# Editing a nanobody against Bcer98_3021

The target is Bcer98_3021, a UPF0178 protein from Bacillus cytotoxicus.

Target sequence: MQNISKILVDADACPVKDEIVQIGTKFHVEILFVASYAHRSRKQQGNWIYVDSEQDEVDFYIYKHAKATDLVITQDMGLAGLLVKKGVYVLSPRGKFVTDEQMDTILYSRYVSAKLRRQGTYTKGPKSFSKQDRQSFLTSLEKILSNYKGIL

Starting nanobody: EVQLVESGGGVVQPGGSLRLSCAASGFTLGRYSMYWYRQAAGIERELIAYIYRRIGTIYVDSVKGRFTISRDNSENTMYLQMNSLRAEDTGLYYCARDGGGAGGGSREFGNPDHWGQGTLVTVSS

Computed backbone of the complex, before any changes:
């Protein structure tokens, strides 16, 4: 049975840190939060890795260290696209499992929305992170970890 | 002033190769995520390849293994090497710059803010 080896978290502006610790601890999965030094704080659940605050250093660290047996939590769809090509599991903070097939659809929808804005057709930005988003994330993370841990 | 100029398009037989160039001015190309799109007649532009900042490249399945993105930062130019060309690769090819800026936020990924004029590639026997 394949197990998730570790969870890597793109922690800058991640809204579900407490949920990740909760579920990762329940399934005994190693969790690494990756953040820039600019977002360092004195509280400190879980294992934190701080990188330089320069452009894309968090993305570099995650991409470099993620392996096919790992799960990455990020809302950065550019990073997600690279990770799924490496065979890494990706879950968004809104609870969406990101697959290679879904990346084409995501990029197309962003292109269309940007085109409509440039043509003066208004589209709304992303909705605020909701309580239902948080619950969707919990459900999805639990499902992923259950499938790879084999719970009786 | 941000400008992107594509070149290198032309007519080629199936199985042939072309190298497209995207010369940038008004910004440092190597600090941005950059895209290649193509547009066949009667169809919306489709993303075919993407270089994500300094980290890596993404290709759609239809070009994977045949097309390669590269950059030459000293020339401020991005390239698309196209090998094993097929009739369905015919179209107008655009380079584009990611709207997220240098260091760009994830919310802007897939949302180009500047485009070239395009260069025509025709694959026909």
């Amino acid at each position: 049975m394949q197990n998730i080896s570790k969870i890597l978290v793109d922690a800058d502006a991640c809204p579900v840190k407490d949920e990740i610790v909760q579920i990762g601890t329940k399934f005994h999965v190693e969790i690494l939060f990756v953040a820039s030094y600019a977002h360092r704080s004195r509280k400190q659940q879980g294992n934190w890795i701080y990188v330089d605050s320069e452009q894309d250093e968090v993305d570099f660290y995650i991409y470099k260290h993620a392996k096919a047996t790992d799960l990455v939590i990020t809302q950065d769809m550019g990073l997600a696209g690279l990770l799924v090509k490496k065979g890494v599991y990706v879950l968004s903070p809104r609870g969406k499992f990101v697959t290679d097939e879904q990346m084409d659809t995501i990029l197309y929808s962003r292109y269309v929305s940007a085109k409509l804005r440039r043509q003066g057709t208004y589209t709304k930005g992303p909705k605020s992170f909701s309580k239902q988003d948080r619950q969707s994330f919990l459900t999805s993370l639990e499902k992923i970890l259950s499938n790879y841990k084999g719970i009786l | 002033e941000v400008q992107l100029v594509e070149s290198g398009g032309g007519v080629v037989q199936p199985g042939g190769s072309l190298r497209l160039s995207c010369a940038a001015s008004g910004f440092t190309l190597g600090r941005y995520s950059m895209y290649w799109y193509r547009q066949a007649a009667g169809i919306e532009r489709e993303l075919i390849a993407y270089i994500y900042r300094r980290i890596g490249t993404i290709y759609v399945d239809s070009v994977k293994g045949r097309f390669t993105i590269s950059r030459d930062n000293s020339e401020n130019t991005m390239y698309l090497q196209m090998n094993s060309l097929r009739a369905e690769d015919t179209g107008l090819y655009y380079c584009a710059r990611d709207g997220g800026g240098a260091g760009g936020g994830s919310r802007e990924f897939g949302n180009p803010d500047h485009w070239g004029q395009g260069t025509l590639v025709t694959v026909s026997s």

The mostly helical site on the target had an acidic patch around Asp56, Asp59 and Asp76, a nonpolar stretch around Gly78, Leu82 and Leu107, and a helix bearing Arg110, Tyr111 and Lys115. Residues are numbered sequentially along each chain, not by an antibody scheme. All structures and changes in binding described here were computed, not measured.

## 1. Ile58→Asn/Gly105→Arg

With Ile58→Asn/Gly105→Arg, predicted affinity rose sharply over the starting nanobody. In CDR2, Ile58 had rested against the target's Gly81, Leu82 and Lys85. Asn58 instead hydrogen-bonded to the Gly81 backbone, and binder Tyr50 gained a bond to the backbone of target Gly78. Glycine leaves the main chain exposed, which may suit such polar partners. Arg105, in CDR3, made no steady contact in this model, but the edits were not tested apart. The pair became the current lead.

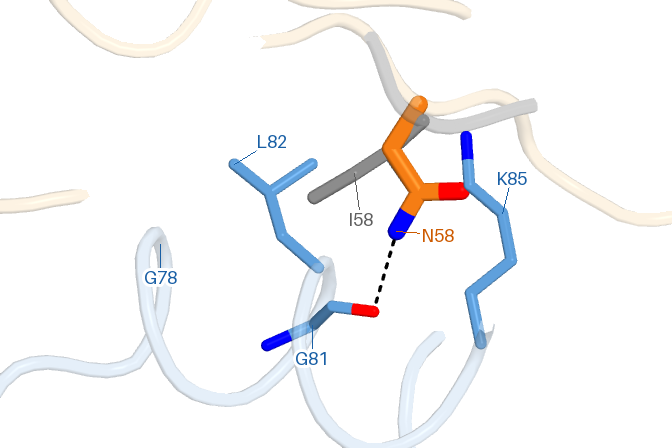
Ile58→Asn, with the old side chain gray, the new one orange, and target Gly78, Gly81, Leu82 and Lys85 blue. Here and below, any dashes link polar atoms that lie close in one sampled model; a bond that most other predictions lack is treated as absent in the text.

## 2. Gly99→Ala/Glu108→Asp

The CDR3 edits Gly99→Ala/Glu108→Asp made predicted binding slightly stronger. Binder Glu108 had only grazed target Arg110, whereas Asp108 formed salt bridges with both Arg110 and Arg117, perhaps because the shorter side chain placed its charge better. Position 99 stayed off the interface, and binder Arg54 lost its hold on target Asp56. Both edits were carried forward.

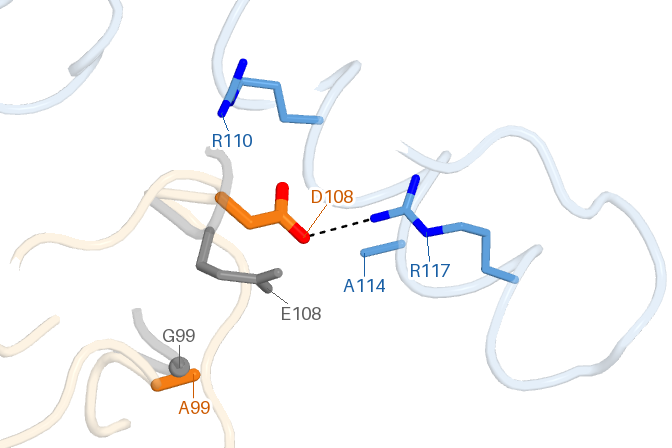
Gly99→Ala/Glu108→Asp, with target Arg110, Ala114 and Arg117.

## 3. Gly103→Asp/Gly110→Leu

Gly103→Asp/Gly110→Leu, also in CDR3, gave a far poorer predicted binder than the current lead. Asp103 only brushed target Gln55. Binder Gly110 had lightly touched target Tyr111, while Leu110 pressed against target Leu107 and Arg110. Meanwhile, framework Glu44 lost its packing along that helix. Added bulk or lost glycine flexibility may have disturbed the fit, and the design was dropped.

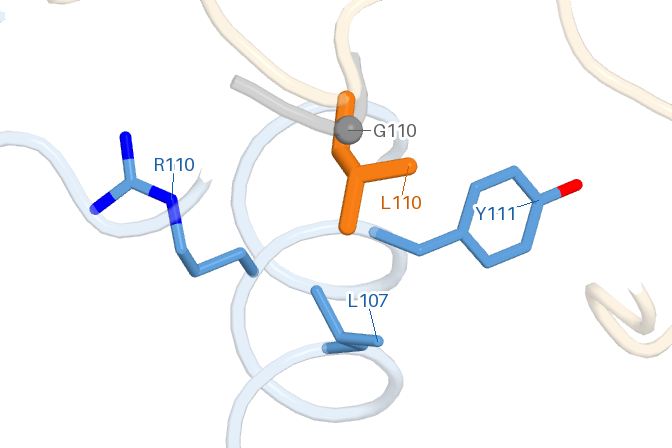
Gly110→Leu beside target Leu107, Arg110 and Tyr111.

## 4. Tyr50→Gln/Arg54→Trp

Predicted affinity fell steeply with the CDR2 edits Tyr50→Gln/Arg54→Trp. Binder Tyr50 had lain against target Gly78 and bonded to its backbone, but the shorter glutamine hardly reached it. At position 54, a salt bridge with target Glu57 gave way to packing against target Phe60. Binder Asn58 also lost its backbone bond. The new aromatic contact apparently could not repay these losses, so neither edit was kept.

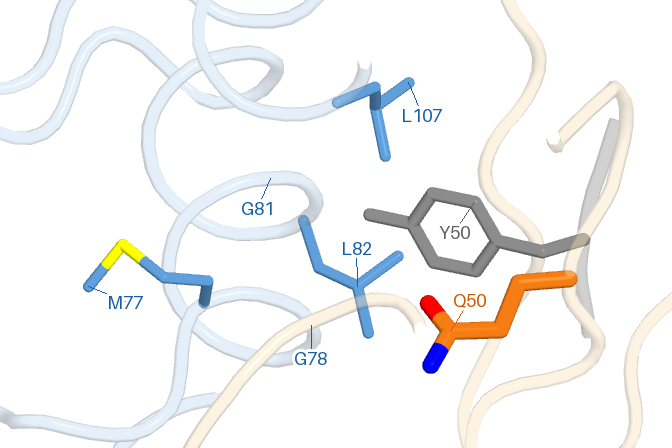
Tyr50→Gln near target Met77, Gly78, Gly81, Leu82 and Leu107.

## 5. Tyr50→Asn/Ile55→Gln

Tyr50→Asn/Ile55→Gln left predicted binding far weaker and was discarded. The nanobody could not be placed reliably, so its new contacts are unknown. In the current lead, Tyr50 covered target Gly78, and Ile55 nestled among target Asp59, Phe60, Tyr63 and Leu82. Polar amides probably made poor substitutes for these CDR2 side chains on a largely nonpolar surface.

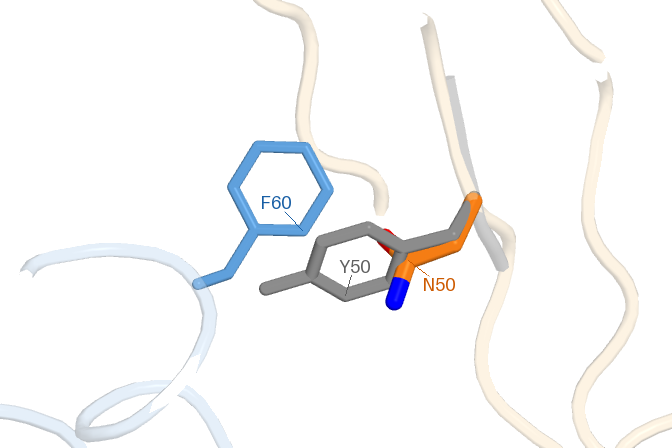
Tyr50→Asn, with the old binder laid onto the new pose and target Phe60 drawn.

## 6. Tyr52→His/Arg105→Asn

The design carrying Tyr52→His/Arg105→Asn was a much poorer predicted binder. Tyr52, in CDR2, had hydrogen-bonded to target Asp59 and Asp76 while lying against Gly78, Leu79 and Leu82. The smaller histidine kept only Asp59 and Leu82. Binder Arg105 had a salt bridge with target Asp10 in the current lead, whereas Asn105 found no steady partner. The whole nanobody shifted, and either edit could have been responsible. Both were set aside.

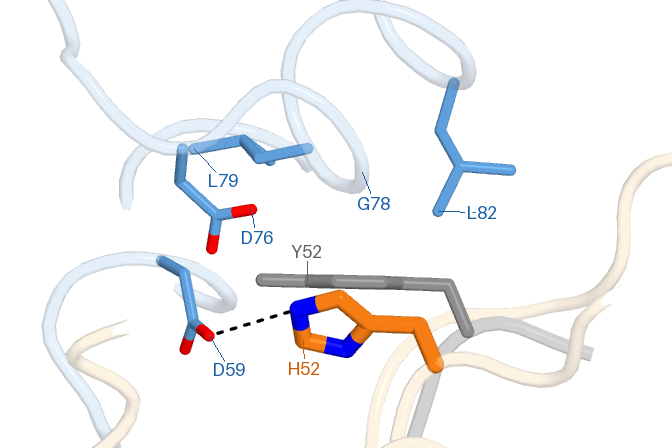
Tyr52→His among target Asp59, Asp76, Gly78, Leu79 and Leu82.

## 7. Tyr52→Phe/Pro112→Ala

After Tyr52→Phe/Pro112→Ala, predicted affinity fell. Phenylalanine preserved the ring's packing but, lacking a hydroxyl, lost the hydrogen bonds to target Asp59 and Asp76. In CDR3, position 112 traded a faint contact with target Tyr111 for one with Ala114, and removing proline may have loosened the loop. Binder Arg105 also lost its bridge to target Asp10. The current lead stood.

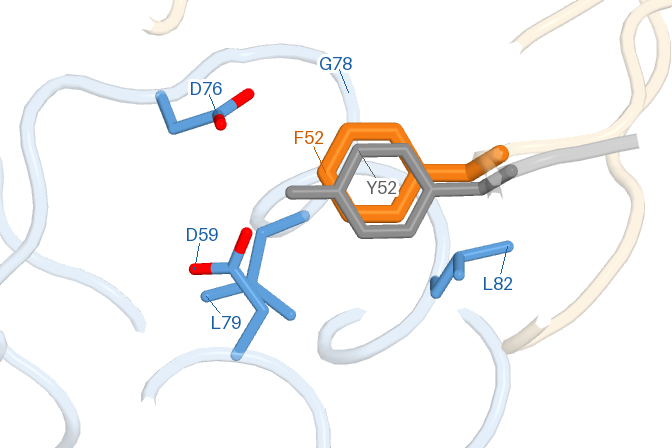
Tyr52→Phe with target Asp59, Asp76, Gly78, Leu79 and Leu82.

## 8. Gly103→Asp

On its own, Gly103→Asp raised predicted affinity slightly. Neither residue at this CDR3 position touched the target steadily, but nearby binder Arg105 gained packing against target Asp76, so the effect may have come through loop shape. The result suggests that the loss in design 3 came from Gly110→Leu, alone or in combination. Asp103 joined the current lead.

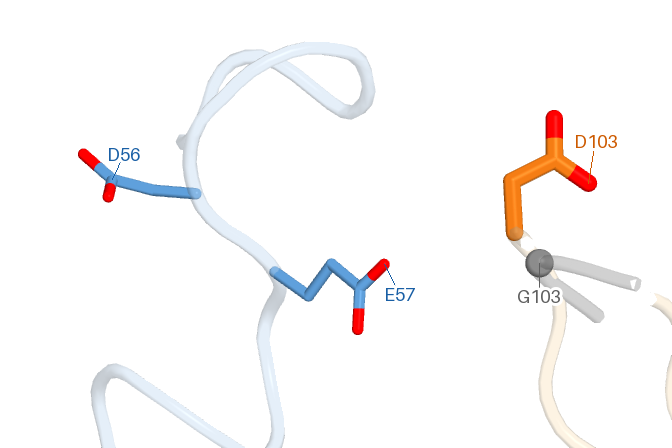
Gly103→Asp, with target Asp56 and Glu57.

## 9. Thr57→Glu/Arg105→His

Thr57→Glu/Arg105→His weakened predicted binding. In CDR2, position 57 kept its bond to target Lys85, made through the binder's backbone. Binder Arg105 by now formed salt bridges with target Asp10, Asp59 and Asp76, and histidine replaced them with hydrogen bonds. A mostly neutral ring probably suited this acidic cluster less well than a full positive charge, though Glu57 may have contributed. Neither edit was retained.

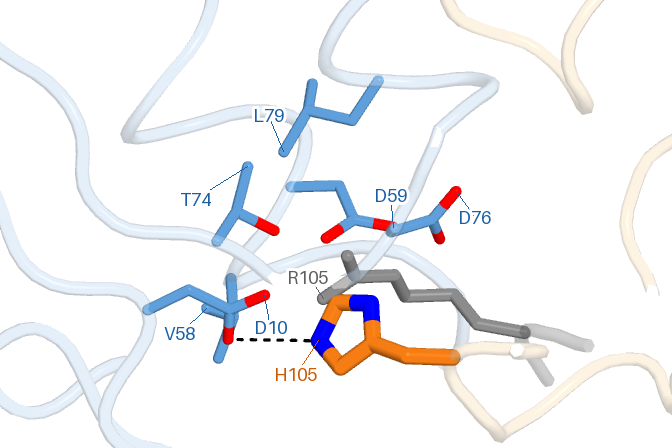
Arg105→His near target Asp10, Asp59 and Asp76.

## 10. Asn111→Tyr

With Asn111→Tyr in CDR3, predicted affinity was essentially unchanged. The asparagine had leaned on target Ala114, and the larger ring reached target Arg110 as well. However, framework Glu44 lost packing against target Tyr108 and Lys115, and framework Leu47 parted from target Leu107. Gains and losses may have cancelled, and the edit was not adopted.

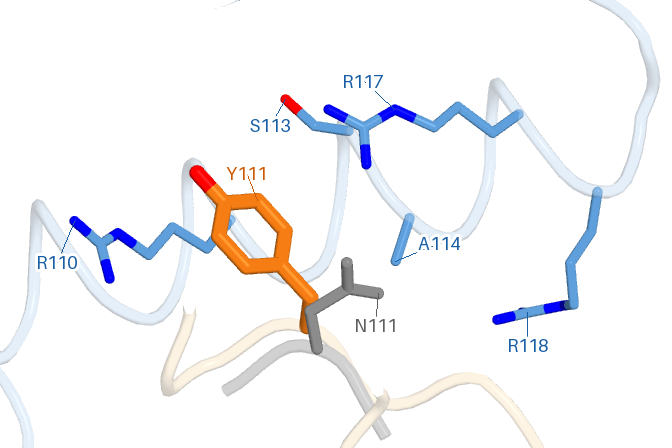
Asn111→Tyr alongside target Arg110, Ala114 and Arg117.

## 11. Gly30→Ser/Asp108→Glu

Gly30→Ser/Asp108→Glu produced a poorer predicted binder. Position 30, in CDR1, had no steady contact before or after. Restoring glutamate at binder position 108 kept the salt bridge to target Arg117 but lost the one to Arg110. This agreed with design 2 in pointing to aspartate as the better length, although both comparisons included another edit. The current lead was kept.

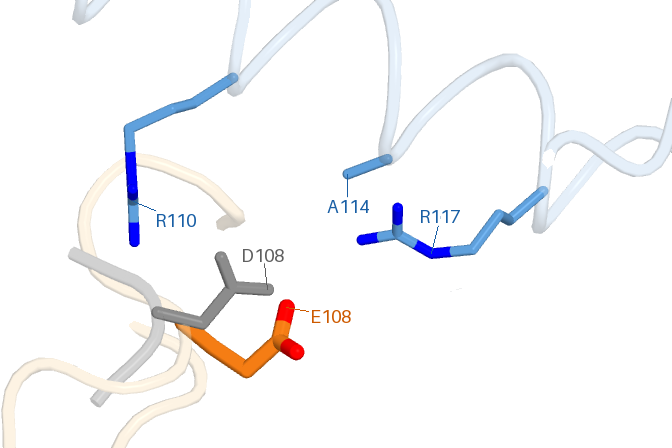
Asp108→Glu beside target Arg110, Ala114 and Arg117.

## 12. Ser33→Thr/Gly100→Glu

Combining Ser33→Thr in CDR1 with Gly100→Glu in CDR3 lowered predicted affinity. Neither position held a steady target contact before or after, so direct contacts do not explain the result. Binder Arg53 lost its salt bridge to target Asp59 while binder Arg31 gained contact with target Gln55, hinting at an indirect rearrangement. The pair was dropped.

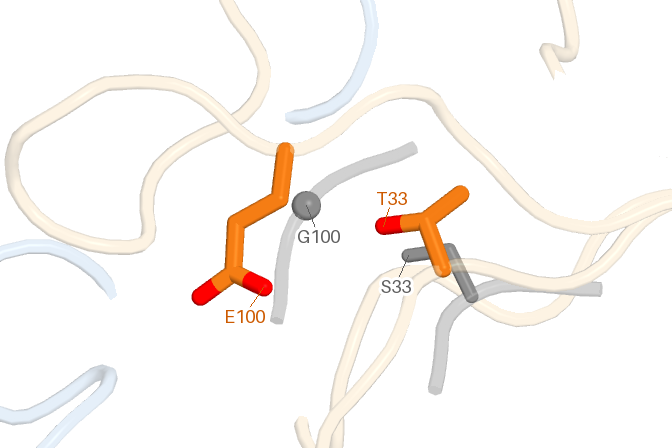
Ser33→Thr/Gly100→Glu, with no target residue close enough to be drawn.

## 13. Arg53→Asn

The single CDR2 edit Arg53→Asn made predicted binding slightly weaker. Arginine had formed a salt bridge with target Asp59, whereas asparagine offered it a hydrogen bond and rested against Asp56. Binder Arg105 also lost its bridge to target Asp76. As in design 9, the acidic patch seemed to prefer a charged partner, and Arg53 stayed.

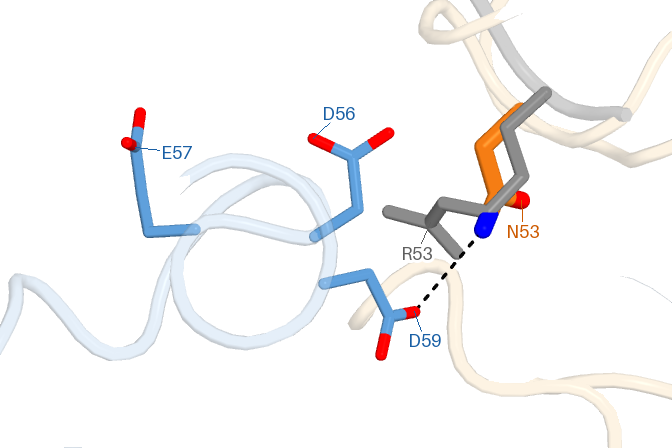
Arg53→Asn near target Asp56, Glu57 and Asp59.

## 14. Tyr32→Leu/Gly101→Thr

Tyr32→Leu/Gly101→Thr left predicted binding about the same. Neither original residue had a steady target contact. Leu32, in CDR1, just reached target Gln55, and Thr101, in CDR3, stayed clear. Binder Arg31 gained a salt bridge with target Glu54 as binder Arg105 lost one with target Asp59, possibly an even trade. The edits were not carried forward.

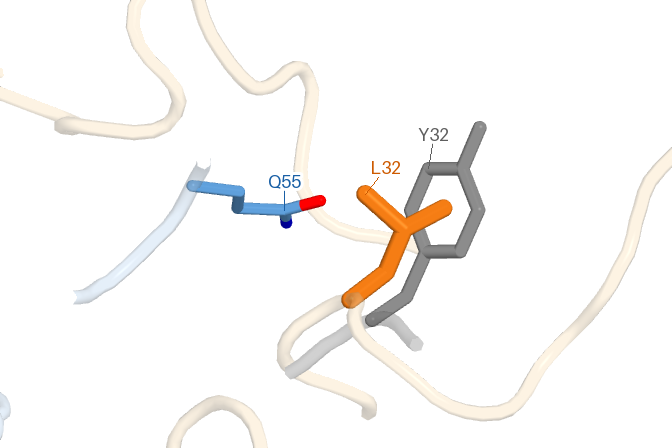
Tyr32→Leu with target Gln55.

## 15. Tyr52→Phe

Tested alone, Tyr52→Phe gave a slightly poorer predicted binder and was not kept. The ring's packing again survived, while the hydrogen bonds to target Asp59 and Asp76 disappeared. The hydroxyl therefore seemed a modest asset. The larger fall in design 7 may have owed something to Pro112→Ala, although that design also lacked Asp103.

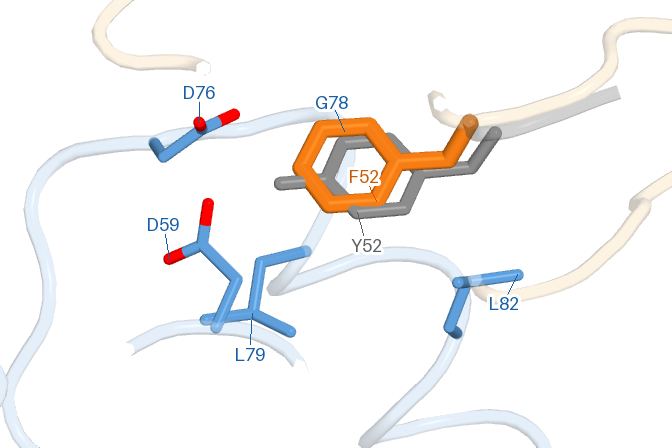
Tyr52→Phe among target Asp59, Asp76, Gly78, Leu79 and Leu82.

## The final design

The best design overall was design 8, carrying Ile58→Asn/Gly99→Ala/Gly103→Asp/Gly105→Arg/Glu108→Asp. It was a far better predicted binder than the starting nanobody, and its interface was modelled with confidence.

Final sequence: EVQLVESGGGVVQPGGSLRLSCAASGFTLGRYSMYWYRQAAGIERELIAYIYRRIGTNYVDSVKGRFTISRDNSENTMYLQMNSLRAEDTGLYYCARDAGGADGRSRDFGNPDHWGQGTLVTVSS

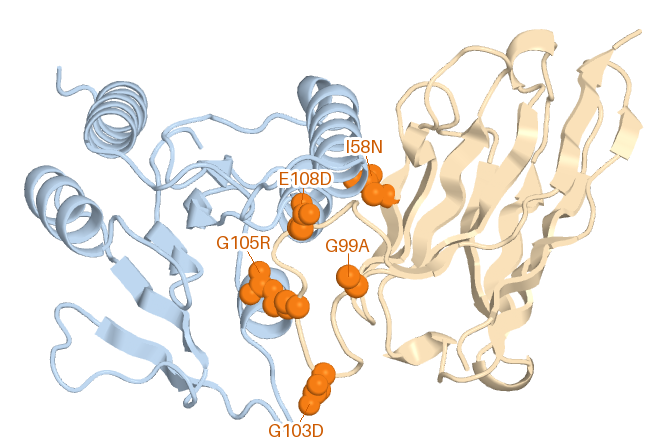
The whole final complex, with the target pale blue, the binder pale orange, and side chains that differ from the start as orange spheres.

## What this target wants from a binder

At the target's acidic patch, the predictions favor positive charge from binder Arg53 and Arg105, together with Tyr52, whose ring packs broadly and whose hydroxyl adds a little. Across the nonpolar stretch, they favor a hydrophobic binder Ile55, with Tyr50 and Asn58 bonding to the backbone of target Gly78 and Gly81. Facing target Arg110 and Arg117, they favor a short acid at binder position 108. Binder Phe109 and framework Tyr37, Glu44, Leu47 and Trp115 also line that helix, but were never edited.

The predictions argue against neutralizing the binder's arginines at 53 and 105, shrinking its rings at 50 and 52, making 55 polar, or putting bulk at 110. Most of these lessons rest on paired edits and remain inferences. Overall, the predictions favor matched charges and well-placed hydrogen bonds over extra contact from a larger side chain.